A minibinder on the strands of a cupin domain

The surface covered by this binder was a largely hydrophobic group of β-strands and adjoining loops on a cupin type-1 domain-containing protein from fabids. It offered aliphatic and aromatic side chains for packing, along with backbone groups available for hydrogen bonding. All structures described here were predicted, and every verdict on binding was computed from their interfaces rather than measured.

Target sequence: MIWFYGAVTCASLHVGEIRPGKLRGNHRHHDCNETFVIWGAATKFRLENNEVADNGYAEVTIGKDEVAVAASPSHKAHALINVDPIRSTFIIGCQDSVISYNASSSDFNVWKDL

Starting binder, 67 residues: QEFFRRLTPEEFAEFLAKLAKGKIRFDDDDDDDGKPLKAFLKMLAGVAESGGDFNEFLRKFEEYLNQ

Predicted complex (target, then binder):
């Protein structure tokens, strides 16, 4: 089953590394869906779930020996957090439109605990 | 509907093979860390040519990102 909530076409592709103890994201895009392929280290994927509270969320943990696909739909905040003390997390990210990193198209620093 | 799914090694290898064969379009004008994308594509093509040793690909890519 192919999901509908992540990017299903790729207008922008990026590759990244998240060093031990670091994170990527903690933001919300209003103009695109994203899909990530994630591997390399113990990593949390956090996705906004407003059913419980403003900026509420769900988290899953990807084990260091696992590969996962994660979706961040438009208007949902996401974060990828490397919780491994030694290894780096690697990602391939796909966005279905070219995004702007300004206040009109994205929200930043969504979760205070990160 | 799911926002998250673990991949089998076969599914990940299939995804990488599609990238290596050019079935997924890339925008060449990405200058963020443009070297990582081009290096990734070059290493991925090497994996496809060598018969898909995925663990070796990950090790080589990690080494590249750590230079």
């Amino acid at each position: 089953m192919i999901w509908f909530y992540g990017a299903v076409t790729c207008a922008s592709l990026h590759v990244g590394e998240i060093r031990p103890g670091k994170l990527r994201g903690n933001h919300r895009h209003h103009d695109c869906n994203e899909t990530f392929v994630i591997w390399g280290a113990a990593t949390k994927f956090r996705l906004e779930n407003n059913e419980v509270a403003d900026n509420g969320y769900a988290e899953v943990t990807i084990g260091k020996d696992e590969v996962a696909v994660a979706a961040s739909p438009s208007h949902k905040a996401h974060a990828l957090i490397n919780v491994d003390p030694i290894r780096s997390t690697f990602i391939i990210g796909c966005q279905d439109s070219v995004i702007s990193y300004n206040a009109s198209s994205s929200d930043f620093n969504v979760w205070k605990d990160l | 509907q799911e926002f998250f799914r673990r991949l089998t090694p076969e599914e990940f290898a299939e995804f990488l093979a599609k990238l290596a064969k050019g079935k997924i379009r890339f925008d060449d004008d990405d200058d963020d860390d443009g070297k990582p994308l081009k290096a990734f594509l070059k290493m991925l093509a090497g994996v496809a040519e060598s018969g898909g040793d995925f663990n070796e690909f990950l090790r080589k890519f990690e080494e590249y990102l750590n230079q």

In the starting model, a short binder strand and its flanking residues lay along the target, with binder Phe3, Arg5 and Leu7 making backbone hydrogen bonds to target Ala71, Val69 and Val67, respectively. Binder Phe4 rested on target Val60, Ile62 and Ala68, and binder Arg6 formed a salt bridge with target Glu66. Three helices and a loop covered further nonpolar surface, including target Leu13, Val15, Val37, Trp39, Phe90 and Ile92. Each mutant was made from the current lead, meaning the best binder so far, and all mutations refer to binder positions.

The mutant p.Phe4Glu + p.Leu19Ile + p.Leu58Val had a weaker modelled interaction than the starting design. It could not be placed reliably on the target. Binder Leu19 had only grazed target Ile92, and binder Leu58 had made no consistent contact. Suspicion therefore fell on position 4, where a carboxylate replaced a ring lying among hydrocarbon side chains, although the mutations were not tested separately.

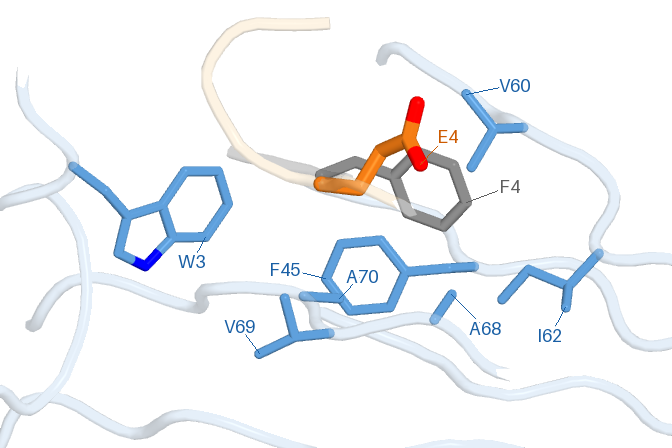
The p.Phe4Glu site, with the old side chain in gray, the new one in orange, and target residues including Val60, Ile62 and Ala68 in blue. The close-ups each come from a single predicted structure, whose polar contacts are dashed; the discussion ignores those that don't recur across predictions.

With p.Phe3Leu, the modelled interaction was essentially unchanged, and the starting design remained the current lead. Leucine kept the backbone hydrogen bond to target Ala71 and the packing against target Pro73. Contact with target Leu47 disappeared, while binder Phe4 picked up target Ala70. An aromatic ring thus seemed dispensable at this loop position.

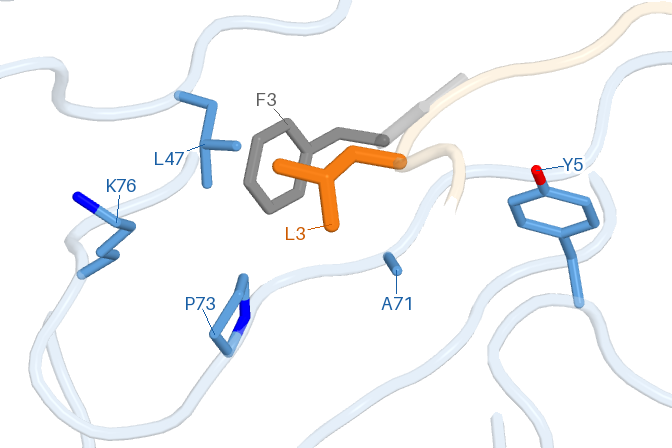
The p.Phe3Leu mutation beside target Leu47, Ala71 and Pro73.

The mutation p.Phe12Tyr weakened the modelled interaction. In the first helix, binder Phe12 had packed against target Val37, Trp39 and Val67, whereas the tyrosine mutant had no dependable binding geometry. The only addition was a hydroxyl group, which may have been too bulky or too costly to strip of water in those nonpolar surroundings.

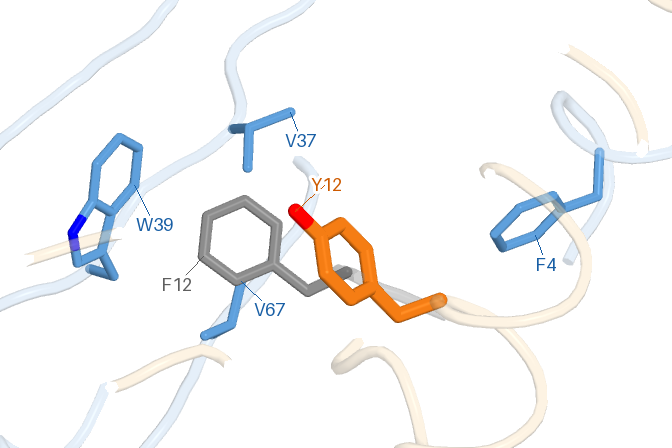
The p.Phe12Tyr mutation among target Phe4, Val37, Trp39 and Val67.

A weaker modelled interaction also followed p.Phe4Asn. The ring's contacts with target Val60, Ile62 and Ala68 gave way to an uncertain placement of the binder. This single change suggested that the strand depended on hydrophobic bulk at position 4, which a small polar amide could not supply.

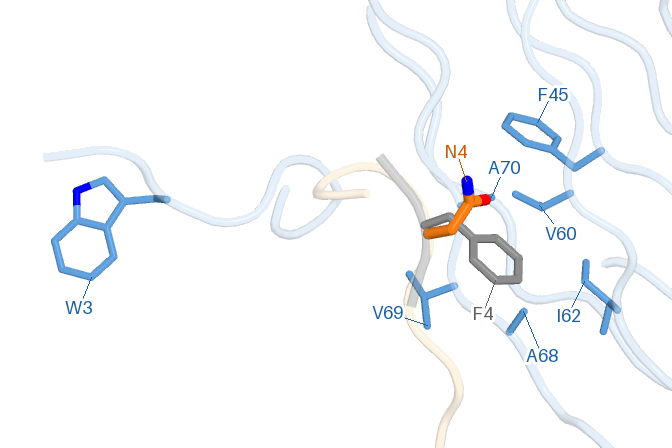
The p.Phe4Asn mutation with target Val60, Ile62, Ala68 and Ala70.

With p.Phe54Tyr, the modelled interaction became stronger, and this mutant became the current lead. Binder Phe54, in the third helix, had lacked a stable target contact, but the tyrosine packed against target Val67 and the binder shifted on the surface. A hydroxyl can suit the rim of an interface, where it stays hydrated while the ring packs, though the gain may also have come from the overall shift.

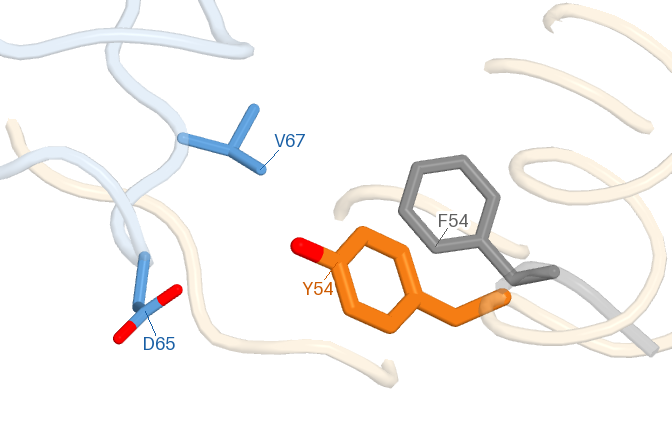
The p.Phe54Tyr mutation near target Asp65 and Val67.

Made on the Tyr54 lead, p.Arg6Asn + p.Phe15Val + p.Asp29Tyr gave a much weaker modelled interaction. No convincing complex emerged. Binder Arg6 had paired with target Glu66 and hydrogen-bonded to the backbone of target Thr61, while binder Phe15 had covered target Ile2, Trp3, Val37 and Ile92. Losing the charge or the ring could have mattered, as could replacing binder Asp29, despite its lack of a steady partner.

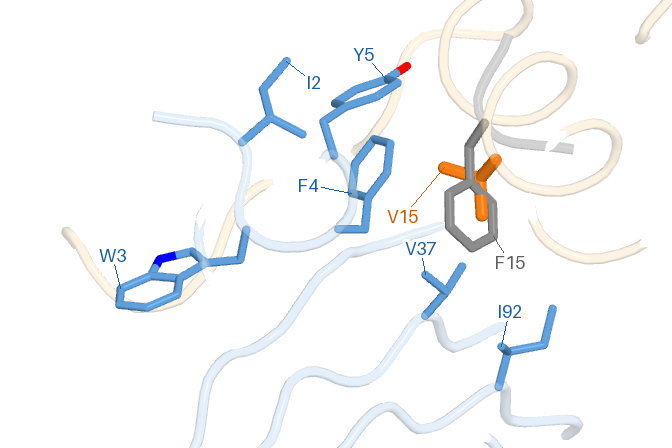
The p.Phe15Val mutation with target Ile2, Trp3, Val37 and Ile92.

On its own, p.Asp29Ile weakened the modelled interaction greatly. This loop aspartate had made no lasting contact with the target, yet the mutant's position became uncertain, so the contacts did not explain the result. One possibility was that a branched hydrophobic residue disturbed the shape of the acidic loop.

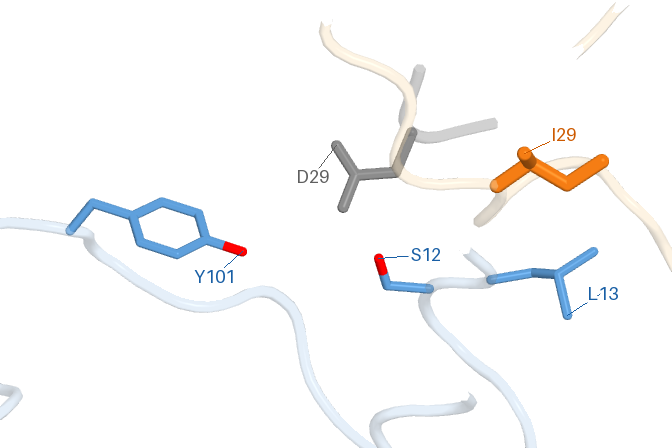
The p.Asp29Ile mutant laid onto the current lead's pose, near target Ser12, Leu13 and Tyr101.

The combination p.Phe3Tyr + p.Phe12Glu + p.Phe61Leu left the modelled interaction far weaker. Binder Phe3 had touched target Leu47, Pro73 and Lys76, and binder Phe61 had lain against target Val15, Trp39 and Phe90; the new contacts could not be assigned with confidence. A charge at the nonpolar site of binder Phe12 was a plausible cause, but its share could not be separated from the others.

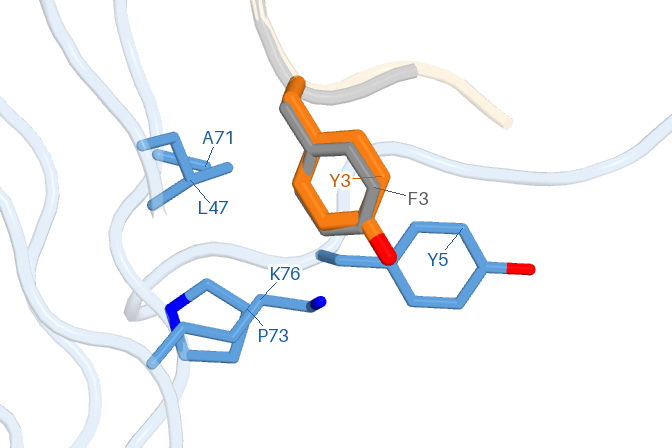
The p.Phe3Tyr mutation beside target Leu47, Pro73 and Lys76.

For p.Arg5Met + p.Leu7Pro + p.Asp29Met, the modelled interaction was again much weaker. The mutant had no reliable bound arrangement. Binder Arg5 and Leu7 had bonded to the target backbone, with the leucine also packing against target Val67 and Val69. Proline lacks an amide hydrogen and restricts the backbone, so it may have spoiled this pairing, although position 29 had already proved sensitive by itself.

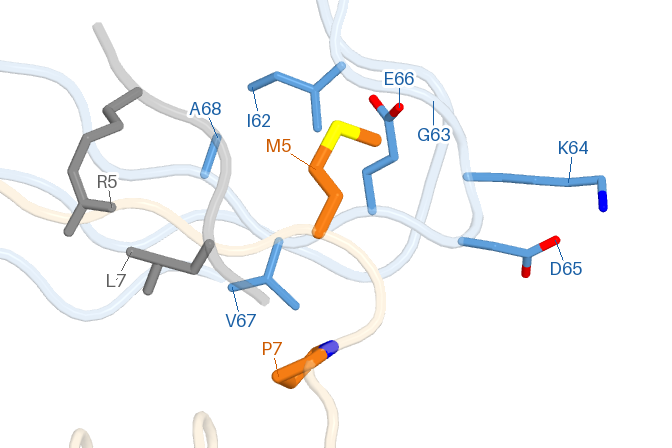
The p.Arg5Met + p.Leu7Pro mutations overlaid on the current lead's pose, with target Ile62, Glu66, Val67 and Ala68.

The mutant p.Phe12Trp + p.Asp29Glu + p.Asp31His showed a weaker modelled interaction. Its placement was doubtful. The larger indole may have fitted poorly where binder Phe12 had met target Val37, Trp39 and Val67. The loop mutations clouded that reading, even though binder Asp31 had only brushed target His14 and Val15.

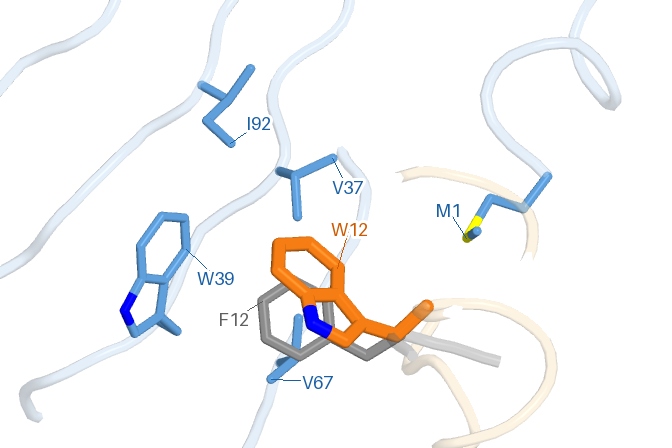
The p.Phe12Trp mutation among target Val37, Trp39, Val67 and Ile92.

After p.Phe4Leu + p.Leu16Met + p.Asp31Thr, the modelled interaction grew weaker. In a shifted pose, binder Leu4 kept the ring's former partners and added target Phe45 and Ala70. Binder Met16 lost the leucine's faint contact with target Ile92, and binder Thr31 reached target Gly16. Elsewhere, binder Phe3 left target Pro73 while gaining target Phe45 and Ala58, and binder Phe61 lost target Val15. Leucine could apparently occupy the site of binder Phe4, but the new contacts did not add up to a better interface.

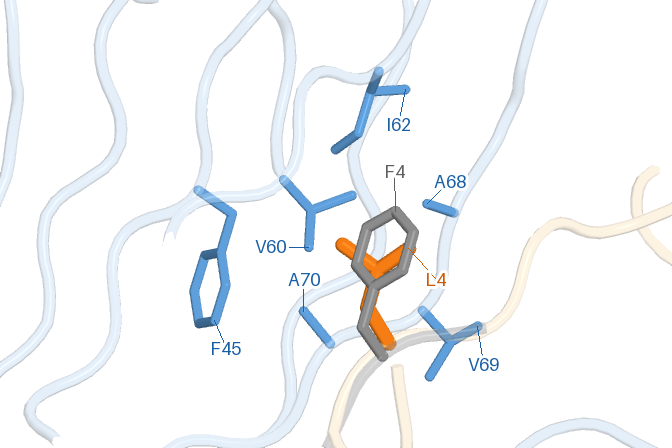
The p.Phe4Leu mutation with target Phe45, Val60, Ile62, Ala68 and Ala70.

Taken alone, p.Phe15Val made the modelled interaction weaker. From the first helix, valine still touched target Ile2 and Trp3 but no longer reached target Val37 or Ile92. The binder also shifted, separating its Phe26 from target Leu13 and its Phe40 from target Ile92. The phenyl ring appeared to span a patch too wide for valine.

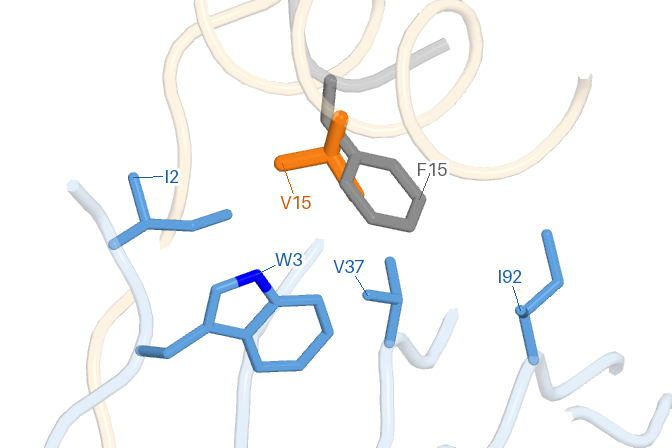
The p.Phe15Val mutation shown with target Ile2, Trp3, Val37 and Ile92.

The substitution p.Phe12Met sharply weakened the modelled interaction. No well-defined complex replaced the one in which the ring had met target Val37, Trp39 and Val67. Since methionine is also nonpolar, hydrophobicity alone seemed insufficient. Together with the tyrosine, glutamate and tryptophan mutants, this pointed to a preference for the size and flat shape of an unsubstituted phenyl ring.

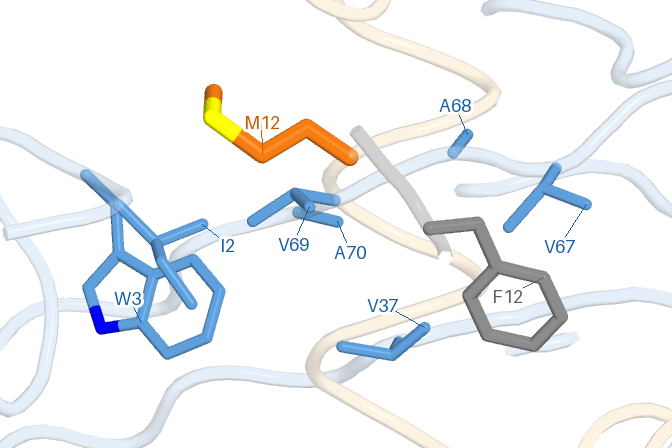
The p.Phe12Met mutant superimposed on the current lead's pose, with target Trp3, Val37, Val67 and Val69.

With p.Leu16Ala + p.Asp31Gly + p.Tyr54His, the modelled interaction became far weaker. The binder's location was left unresolved. The mutations replaced the tyrosine that had packed against target Val67, shortened a helical leucine near target Ile92, and put a flexible glycine in the loop near target His14 and Val15. Any of these could have contributed.

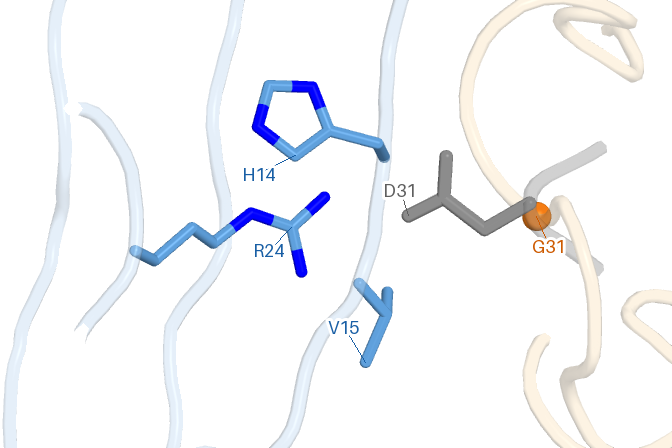
The p.Asp31Gly mutation laid onto the current lead's pose, near target His14, Val15 and Arg24.

The single mutation p.Leu16Lys produced a much weaker modelled interaction. Binder Leu16 had made only glancing contact with target Ile92, hardly enough to explain why the mutant could not be positioned with confidence. The leucine may instead have supported the binder's own hydrophobic packing, where a charge would be poorly tolerated.

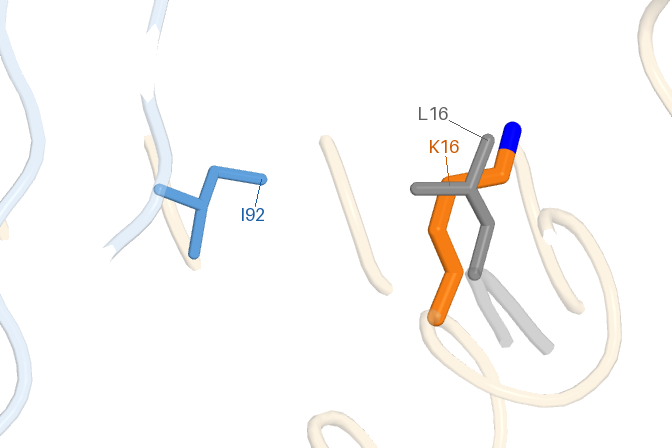
The p.Leu16Lys mutation beside target Ile92.

The mutant p.Phe3Leu + p.Arg5Gln + p.Asp27Asn had a much stronger modelled interaction and became the current lead, retaining Tyr54. Little was new at the mutated sites: binder Leu3 and Gln5 kept the backbone hydrogen bonds to target Ala71 and Val69, and binder Asn27 still rested on target Ala11. Farther away, binder Tyr54 left target Val67, packed against target Gly40 and Arg87, and hydrogen-bonded to the backbone of target Ser88. Binder Phe40 lost target Ile92, and binder Phe61 lost target Val15. The reseated tyrosine may have accounted for the gain, but no single mutation could be credited, and p.Phe3Leu alone had been neutral in the starting design.

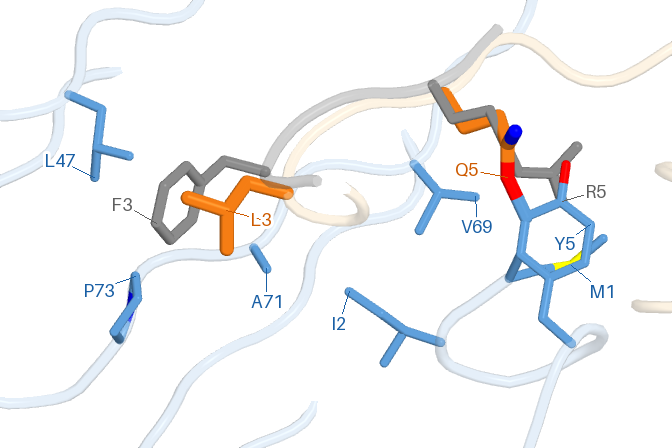
The p.Phe3Leu + p.Arg5Gln mutations with target Leu47, Val69, Ala71 and Pro73.

Repeated on this new lead, p.Phe15Val greatly weakened the modelled interaction. The ring had been packing against the target's Trp3, Phe4 and Val37, and with valine no trustworthy placement remained. Shorter reach was again the likely cause, and the heavier penalty showed that a mutation's cost could depend on the surrounding sequence.

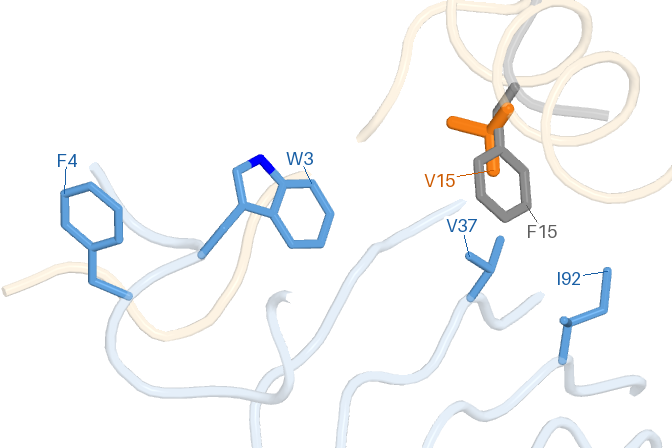
The p.Phe15Val mutation among target Trp3, Phe4, Val37 and Ile92.

A far weaker modelled interaction resulted from p.Glu11Gln + p.Phe26Val + p.Asp28Lys. Binder Val26 kept target Leu13 but lost the ring's contact with target Cys10. Binder position 11 traded a light touch on target Phe4 for one on target Tyr5, and position 28 still had no regular partner. Binder Tyr54 returned from target Gly40 and Arg87 to target Val67, and binder Arg6 stopped packing against target Glu66. Regained contacts with target Phe90 and Ile92 did not compensate. Either the smaller side chain or the altered charges could have driven the rearrangement.

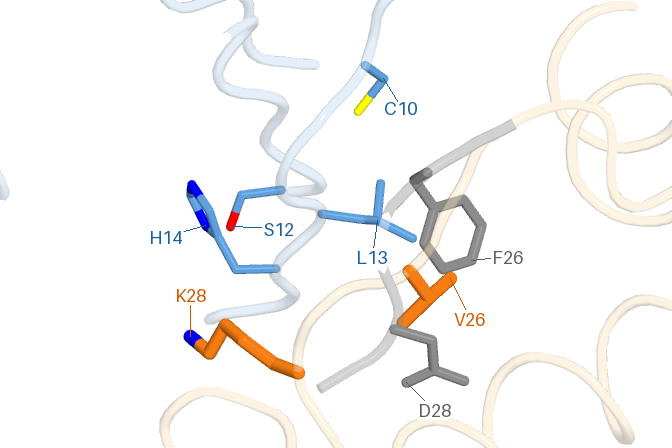
The p.Phe26Val + p.Asp28Lys mutations near target Cys10, Ser12, Leu13 and His14.

With p.Phe15Val + p.Pro36Ile + p.Asn66Ala, the modelled interaction was much weaker. The bound geometry was uncertain. Neither binder Pro36, in a loop, nor binder Asn66, in the third helix, had held a steady target contact. Removing the ring from target Trp3, Phe4 and Val37 was probably sufficient, since p.Phe15Val alone had caused a large loss in the same lead.

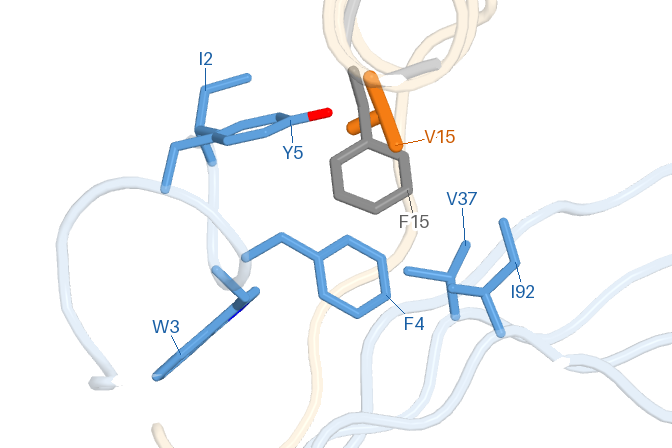
The p.Phe15Val mutation with target Trp3, Phe4, Tyr5 and Val37.

The best design overall carried p.Phe3Leu + p.Arg5Gln + p.Asp27Asn + p.Phe54Tyr. Its modelled interaction was much stronger than that of the starting design, and its interface was predicted with confidence.

Final binder sequence: QELFQRLTPEEFAEFLAKLAKGKIRFNDDDDDDGKPLKAFLKMLAGVAESGGDYNEFLRKFEEYLNQ

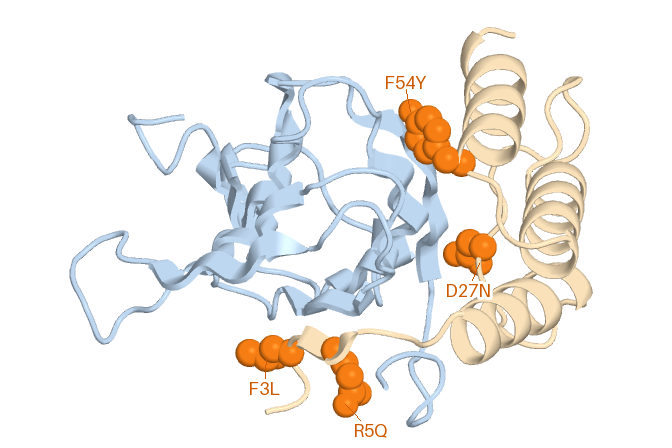
The whole final complex, with the target in pale blue, the binder in pale orange, and side chains that differ from the start as orange spheres.

For this target, the predictions favored a binder that paired its backbone with target Val67, Val69 and Ala71 and covered the neighboring surface with well-fitted hydrophobic side chains. Binder positions 3 and 5, which bonded through the backbone, accepted leucine and glutamine. Position 4 did best with phenylalanine against target Val60, Ile62 and Ala68, next to binder Arg6 paired with target Glu66 and binder Leu7 packed along the strand. The first helix called for phenylalanine at position 12, against target Val37, Trp39 and Val67, and at position 15, reaching from target Trp3 to Val37. Tyrosine was preferred at position 54, where it could both pack and hydrogen-bond. In the best model, binder Phe26 also covered target Cys10 and Leu13, and binder Phe57 and Phe61 covered target Trp39 and Phe90, although these rings were not tested individually.

The predictions disfavored polar residues at binder position 4, every replacement tried at 12, valine at 15, lysine at 16 and isoleucine at 29, with less direct evidence against proline at 7. They also favored keeping binder Leu16 and Asp29, whose scant contact with the target did not make them safe to change.